User: How can a small protein grip an exposed strand edge flanked by both greasy and charged side chains? The target is an iron-sulfur cluster assembly accessory protein from a Betaproteobacteria bacterium.

Target: MITITQNAAERIRQSATESGMESPVLRVAAKPAADGTLEFGMGFDQERPGDTTVKLDGIVVVVAEPSREYVEGTRIDFVEMEPGDFRFIFAPAGEAGEP

Starting 82-residue minibinder: MLEKVVKEIKKQIKGYIKELNKKKYKVKLDAKEYGKRIYIQITIYKGKKQVNFFVMQLSKDDEESYDELYFMVEDFLKNVLN

The predicted pose of the binder on its target:
């Protein structure tokens, strides 16, 4: 299953409100890179046929079939990478504390 | 590497940005490298209001896989245009 930290969920909900969305749909995509790590993409979208849908902290998260196995166990966080620079990060299962 | 990725993304989406600008949207692309990863954020504004965003976390060492991520960026922008 995919998880979202409290920090990330709060920022996503804030962003949805700024965008005028009362019921935001968040698309998360993932694929393997040649070096064996995973690459990720995320943004507001709408549900599409064949999506896997999960509701997390009031956020409807959708994942297309090609991404389903790669998002499994991923934690989404919102982290201050350096002073004043905040980014969403995607941590596969077993990774922790990585900015 | 970061400059190459950003330059290629901007090149691929230039037409979509022009269409968005015609509809009074502004597109901001921001990218940073941290460790072995590249973090990209694209934010769409109408006036002072953010109307959508898209983020990517990429591997610095995998130039050839970026083609699929470029298609994801295009798909995102097409969705905003609709």
């Amino acid at each position: 299953m995919i998880t979202i930290t409290q920090n990330a969920a709060e920022r996503i909900r804030q962003s949805a409100t700024e965008s005028g969305m009362e019921s935001p749909v968040l698309r998360v995509a993932a694929k393997p890179a040649a070096d064996g790590t995973l690459e990720f993409g995320m943004g507001f979208d709408q549900e599409r046929p064949g999506d896997t849908t999960v509701k997390l902290d009031g956020i409807v998260v959708v994942v297309a079939e090609p991404s389903r196995e790669y998002v499994e166990g991923t934690r989404i966080d919102f982290v201050e990478m350096e002073p004043g620079d905040f980014r969403f990060i995607f941590a596969p299962a077993g990774e922790a504390g990585e900015p | 590497m970061l400059e190459k990725v950003v330059k290629e993304i901007k090149k691929q989406i230039k037409g979509y940005i022009k269409e968005l600008n015609k509809k009074k949207y502004k597109v901001k692309l921001d990218a940073k490298e941290y460790g072995k990863r590249i973090y990209i954020q694209i934010t769409i504004y109408k006036g002072k209001k953010q109307v959508n965003f898209f983020v990517m976390q990429l591997s610095k060492d995998d130039e050839e896989s970026y083609d699929e991520l470029y298609f994801m960026v295009e798909d995102f922008l097409k969705n905003v245009l609709n």

Advisor: It has to replace the water around backbone groups and charges with suitable partners while covering nonpolar surface. All structures and binding outcomes here are computed, not measured.

User: Which way does affinity move with proline in place of the binder's Gln50 and isoleucine in place of Leu58?

Advisor: It is predicted to stay put. Proline gives up a hydrogen bond to target Ser15, which seems dispensable, and isoleucine rests against target Glu39 as leucine does. The starting design stays.

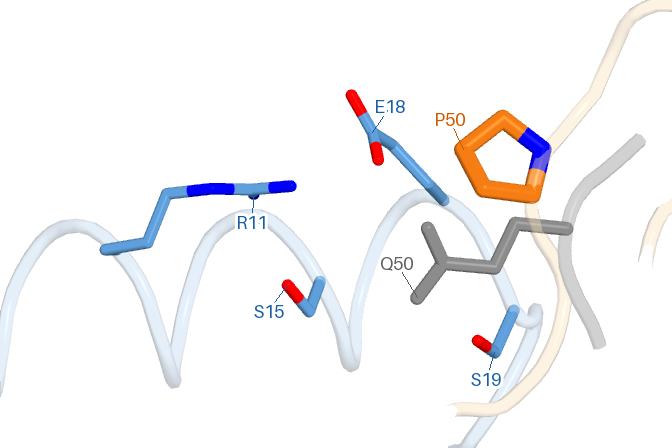
Proline in place of Gln50 near target Ser15, Glu18 and Ser19, with the old side chain gray, the new orange and target residues blue. Here and below, any dashes link polar atoms that lie close in one sampled model; the description keeps to bonds found in a majority of the models.

User: What happens to engagement with lysine in place of both Tyr34 and Arg37, and tryptophan in place of Gln57?

Advisor: It is predicted to weaken. Position 34 loses its hydrogen bond to target Glu82, and position 37 trades a salt bridge with target Glu95 for hydrogen bonds elsewhere. On the binder's third strand, tryptophan bonds to the target backbone at Phe88 instead of Phe90. Its bulk may disturb neighboring packing, but no mutation is isolated.

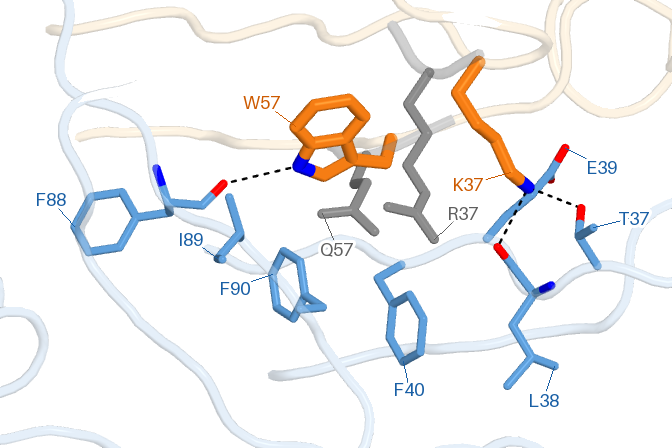
Tryptophan in place of Gln57 and lysine in place of Arg37, near target Thr37, Phe40 and Phe90.

User: Stronger or weaker with lysine in place of Tyr34, phenylalanine in place of Tyr39 and aspartate in place of Gln41?

Advisor: Neither, by prediction. Lys34 and Asp41 form salt bridges with target Glu82 and Arg87, respectively, while phenylalanine keeps the ring against target Met81 and Ile89. The new charge pairs may only repay the cost of shedding water.

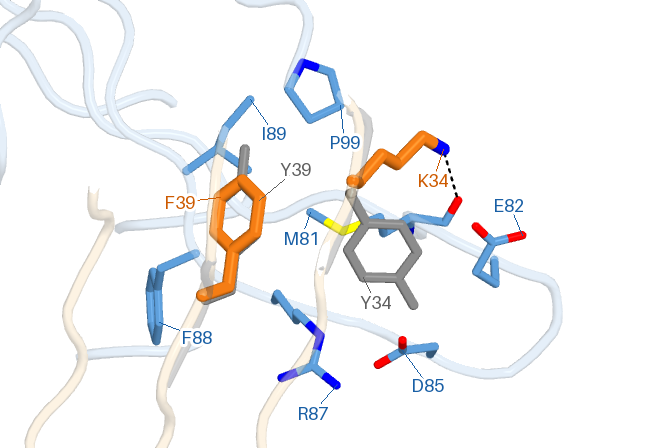
Phenylalanine in place of Tyr39 and lysine in place of Tyr34, near target Met81, Glu82 and Ile89.

User: Is the complex less stable with lysine in place of Asn52, threonine in place of Gln57 and asparagine in place of Asp75?

Advisor: Yes, in the prediction. Position 52 leaves target Phe44 for Met21, and position 75 has little contact either way. Threonine keeps the strand pairing with target Phe40 but loses the hydrogen bond to the target's Phe90 backbone, perhaps being too short.

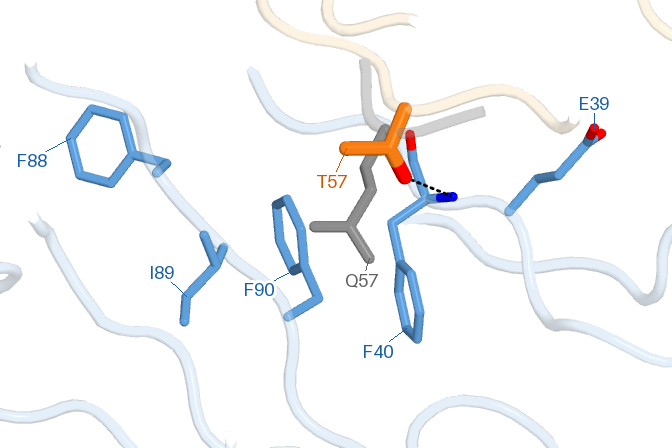
Threonine in place of Gln57, near target Phe40 and Phe90.

User: With isoleucine in place of Tyr34 and tyrosine in place of Lys49, binding about equals that of the best design so far. True or false?

Advisor: True, as modelled. Isoleucine still covers target Met81, though without the hydrogen bond to Glu82, and tyrosine takes over the contact with target Glu18. Both positions seem tolerant.

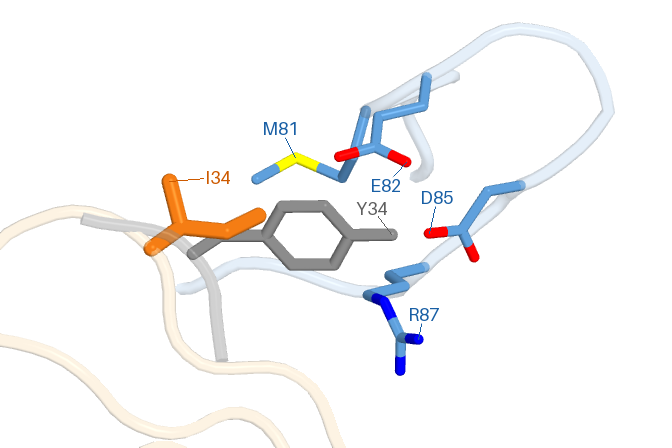
Isoleucine in place of Tyr34, near target Met81 and Glu82.

User: True or false: isoleucine in place of Thr43, leucine in place of Phe53 and valine in place of Leu58 favor binding.

Advisor: False; predicted binding is unaffected. Position 43 stays off the target, and Val58 still meets target Glu39. Phe53 touches target Ser15, Met42, Phe44 and Phe88, whereas leucine keeps only Phe88. The contacts don't explain why that costs so little.

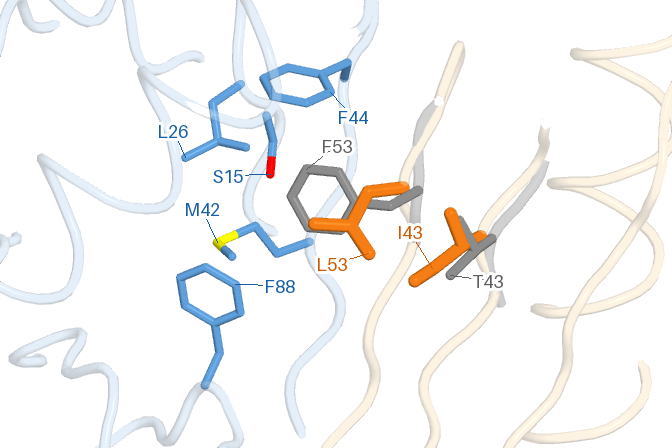
Leucine in place of Phe53 and isoleucine in place of Thr43, with target Met42, Phe44 and Phe88.

User: Where does affinity go with glutamate in place of Gln50, asparagine in place of Asp62 and isoleucine in place of Met72?

Advisor: Nowhere, in the prediction. Glutamate gains a salt bridge with target Arg11 but sits near the negative Glu18. Asparagine removes a like charge beside target Glu39, while isoleucine mostly withdraws from target Ala29. Gains and losses may cancel.

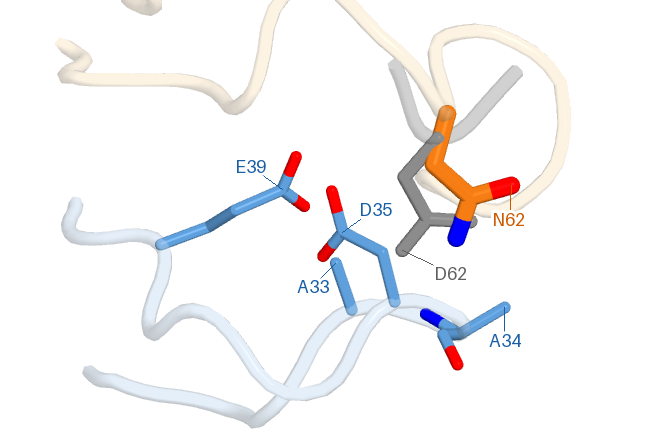
Asparagine in place of Asp62, near target Ala33, Ala34 and Glu39.

User: What should I expect from isoleucine in place of Val55 and asparagine in place of Asp62?

Advisor: Probably no change in predicted engagement. Isoleucine, branched like valine, keeps the backbone pairing with target Met42 and the packing against Phe88, though it loses Phe90. Asn62 again removes a repulsion without evident net benefit.

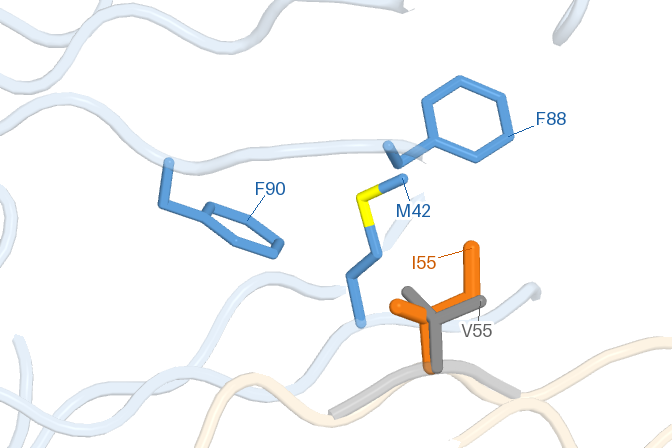
Isoleucine in place of Val55, near target Met42, Phe88 and Phe90.

User: Stronger or weaker with leucine in place of Lys32, isoleucine in place of Thr43 and glutamate in place of Gln50?

Advisor: Stronger, by prediction, making this mutant the best design so far. On the binder's first strand, Lys32 bridges to target Glu82 and Asp85 but sits beside the positive Arg87. Leucine instead lies against target Met81 and Arg87. Glu50 pairs with target Arg11, which Ile43 grazes. Those two mutations each appeared in neutral mutants, so leucine's nonpolar cover is a plausible, unproven cause.

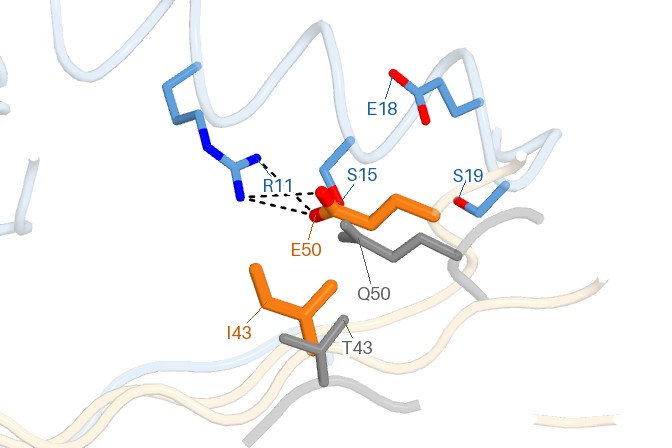
Glutamate in place of Gln50 and isoleucine in place of Thr43, near target Arg11, Ser15 and Glu18.

User: Does leucine in place of both Phe54 and Val55, with tyrosine in place of Leu58, loosen the association?

Advisor: Yes, it is predicted to. Leu54 nearly loses target Met42, and Leu55 loses target Phe90, although Tyr58 adds contact with target Lys31. Isoleucine at 55 also lost Phe90 without evident harm, so thinner packing at 54 or leucine's weaker strand preference may matter more.

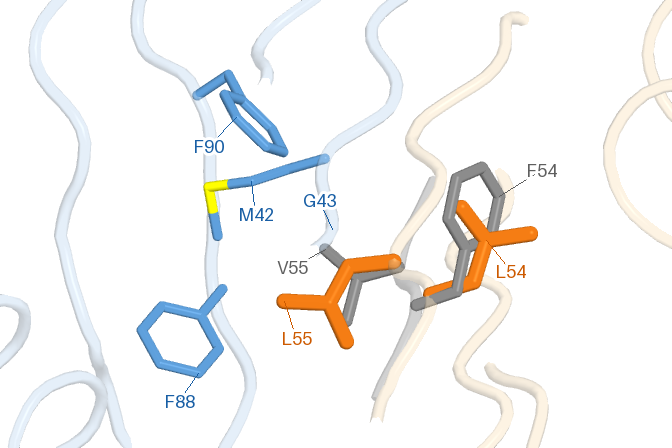
Leucine in place of both Val55 and Phe54, near target Met42, Phe88 and Phe90.

User: Serine in place of Asn52 and tryptophan in place of Leu69 leave binding about equal. True or false?

Advisor: False; predicted binding improves, and both mutations are carried forward. In the best design so far, Leu69 on the second helix has no lasting target contact. Tryptophan spreads across target Ala29, Lys31, Glu39, Phe40 and Gly41 and hydrogen-bonds to Glu39. Glycine and alanine leave room for a broad ring, which likely explains the gain, since position 52 only brushes the target either way.

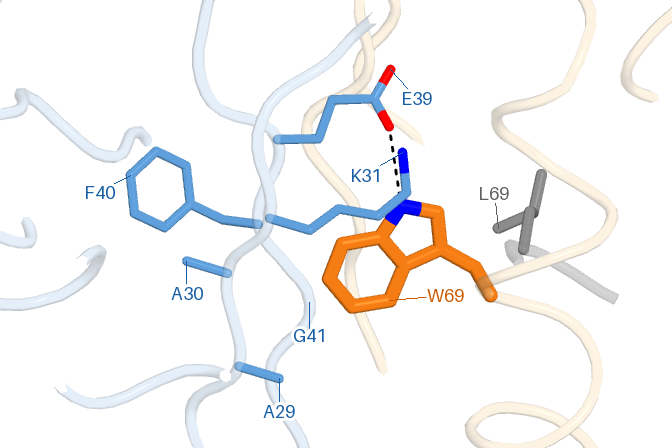
Tryptophan in place of Leu69 near target Ala29, Glu39 and Gly41, with the old binder laid onto the new pose.

User: True or false: glycine in place of Arg37, glutamate in place of Gln57 and valine in place of Trp69 favor binding.

Advisor: False; predicted binding is far worse. Glycine loses the salt bridge to target Glu95, and valine loses all of tryptophan's contacts. Glutamate lacks glutamine's hydrogen-donating amide and drops the bond to the target's Phe90 backbone. All three may contribute.

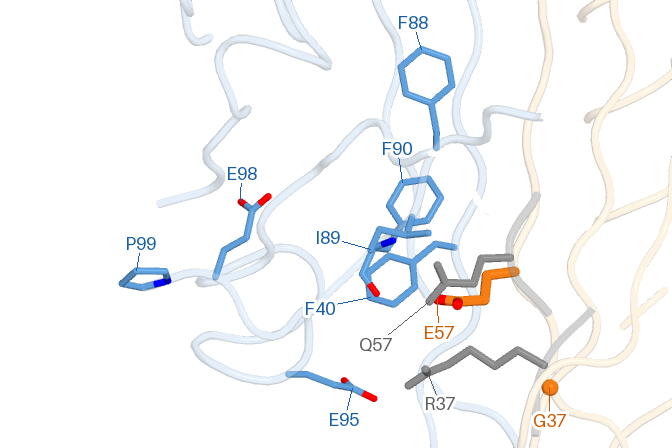
Glutamate in place of Gln57 and glycine in place of Arg37, near target Phe40, Phe90 and Glu95.

User: Which way does affinity move with lysine in place of Tyr34, glycine in place of Ser65 and alanine in place of Val73?

Advisor: It is expected to hold steady. Lysine keeps the contact with target Met81, glycine trades a hydrogen bond to target Glu39 for one to Lys31, and position 73 stays off the interface. These look like even exchanges.

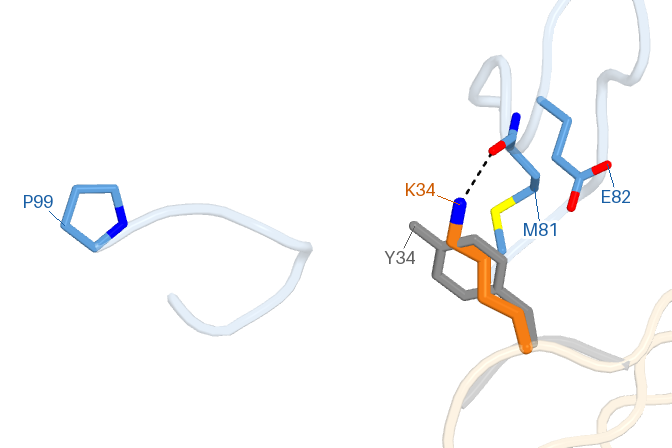
Lysine in place of Tyr34, near target Met81, Glu82 and Pro99.

User: What follows from phenylalanine in place of Tyr39, lysine in place of Leu58 and leucine in place of Phe76?

Advisor: Weaker predicted engagement. Phe39 keeps most of tyrosine's contacts, losing target Pro99, while Lys58 adds a salt bridge to target Glu39 and Leu76 reaches target Gly43. The contacts offer little explanation; losing Phe76 might disturb the binder's own packing.

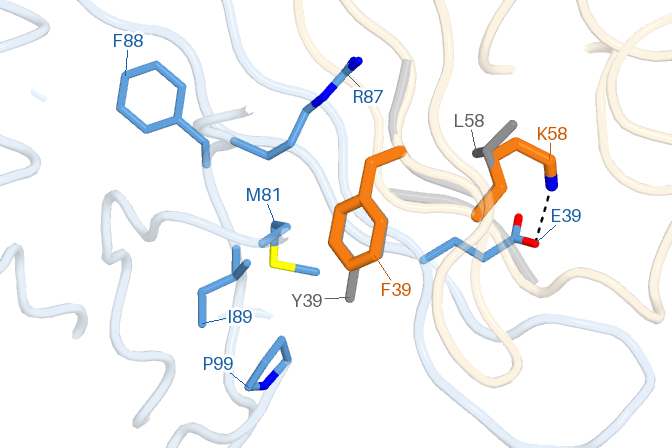
Phenylalanine in place of Tyr39 and lysine in place of Leu58, with target Glu39, Met81 and Ile89.

User: Stronger or weaker with tryptophan in place of Val55 and lysine in place of Asp62?

Advisor: Weaker, as modelled. Tryptophan keeps the strand pairing but touches target Arg87 instead of Phe90, and may be too bulky here. Lysine loses the packing and hydrogen bond with target Ala34 and forms no salt bridge with Glu39.

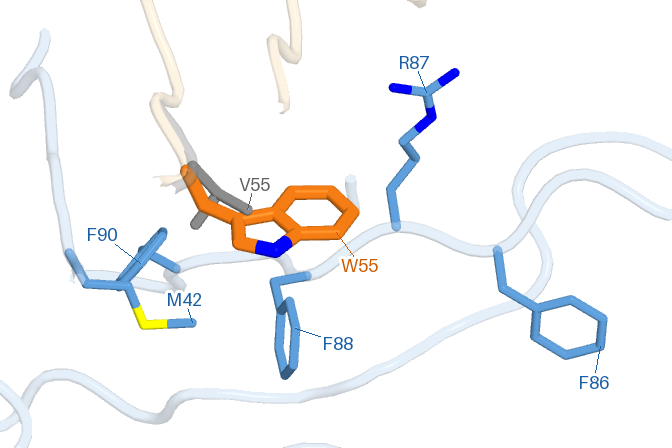
Tryptophan in place of Val55, near target Met42, Arg87 and Phe90.

User: Is the association less stable with leucine in place of Ile9, aspartate in place of Gln41 and asparagine in place of Asp62?

Advisor: No, it is predicted to be more stable, and this mutant is kept. Position 41 goes from merely touching target Arg87 to a salt bridge. Asn62 turns repulsion from target Glu39 into a hydrogen bond and keeps the bond to Ala34. Position 9 stays off the target. Asp41 and Asn62 each appeared in neutral mutants, so their value may depend on context.

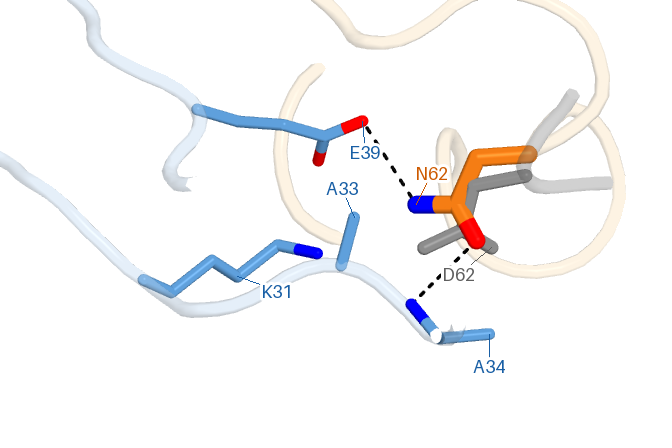
Asparagine in place of Asp62, near target Ala33, Ala34 and Glu39.

User: Which design is best overall, and what does this target want?

Advisor: That last mutant, with a confidently modelled interface and far better predicted binding than the start. It carries Leu9, Leu32, Asp41, Ile43, Glu50, Ser52, Asn62 and Trp69.

Final design: MLEKVVKELKKQIKGYIKELNKKKYKVKLDALEYGKRIYIDIIIYKGKKEVSFFVMQLSKDNEESYDEWYFMVEDFLKNVLN

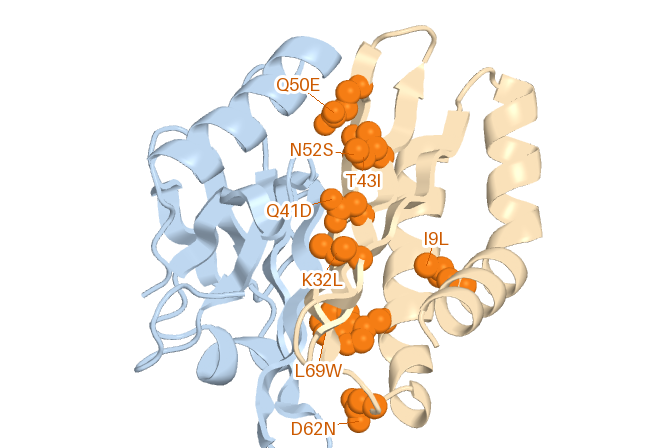
The final complex, with the target pale blue, the binder pale orange and side chains that differ from the start as orange spheres.

The predictions favor a binder strand paired with target Phe40 and Met42, with an aromatic at binder position 54, valine or isoleucine at 55, and glutamine at 57 reaching the target's Phe90 backbone. They also favor tryptophan at 69 over target Ala29 and Gly41, and leucine at 32 against target Met81.

Around this core, the favored design sets binder Asp41 against target Arg87, Glu50 against Arg11, Arg37 against Glu95, and neutral Asn62 beside Glu39. Binder position 34 tolerates variety, and extra salt bridges alone guarantee nothing. Although the mutations always come in groups, the predictions argue against replacing Gln57 or Arg37, putting leucine or tryptophan at 55, or shrinking Trp69.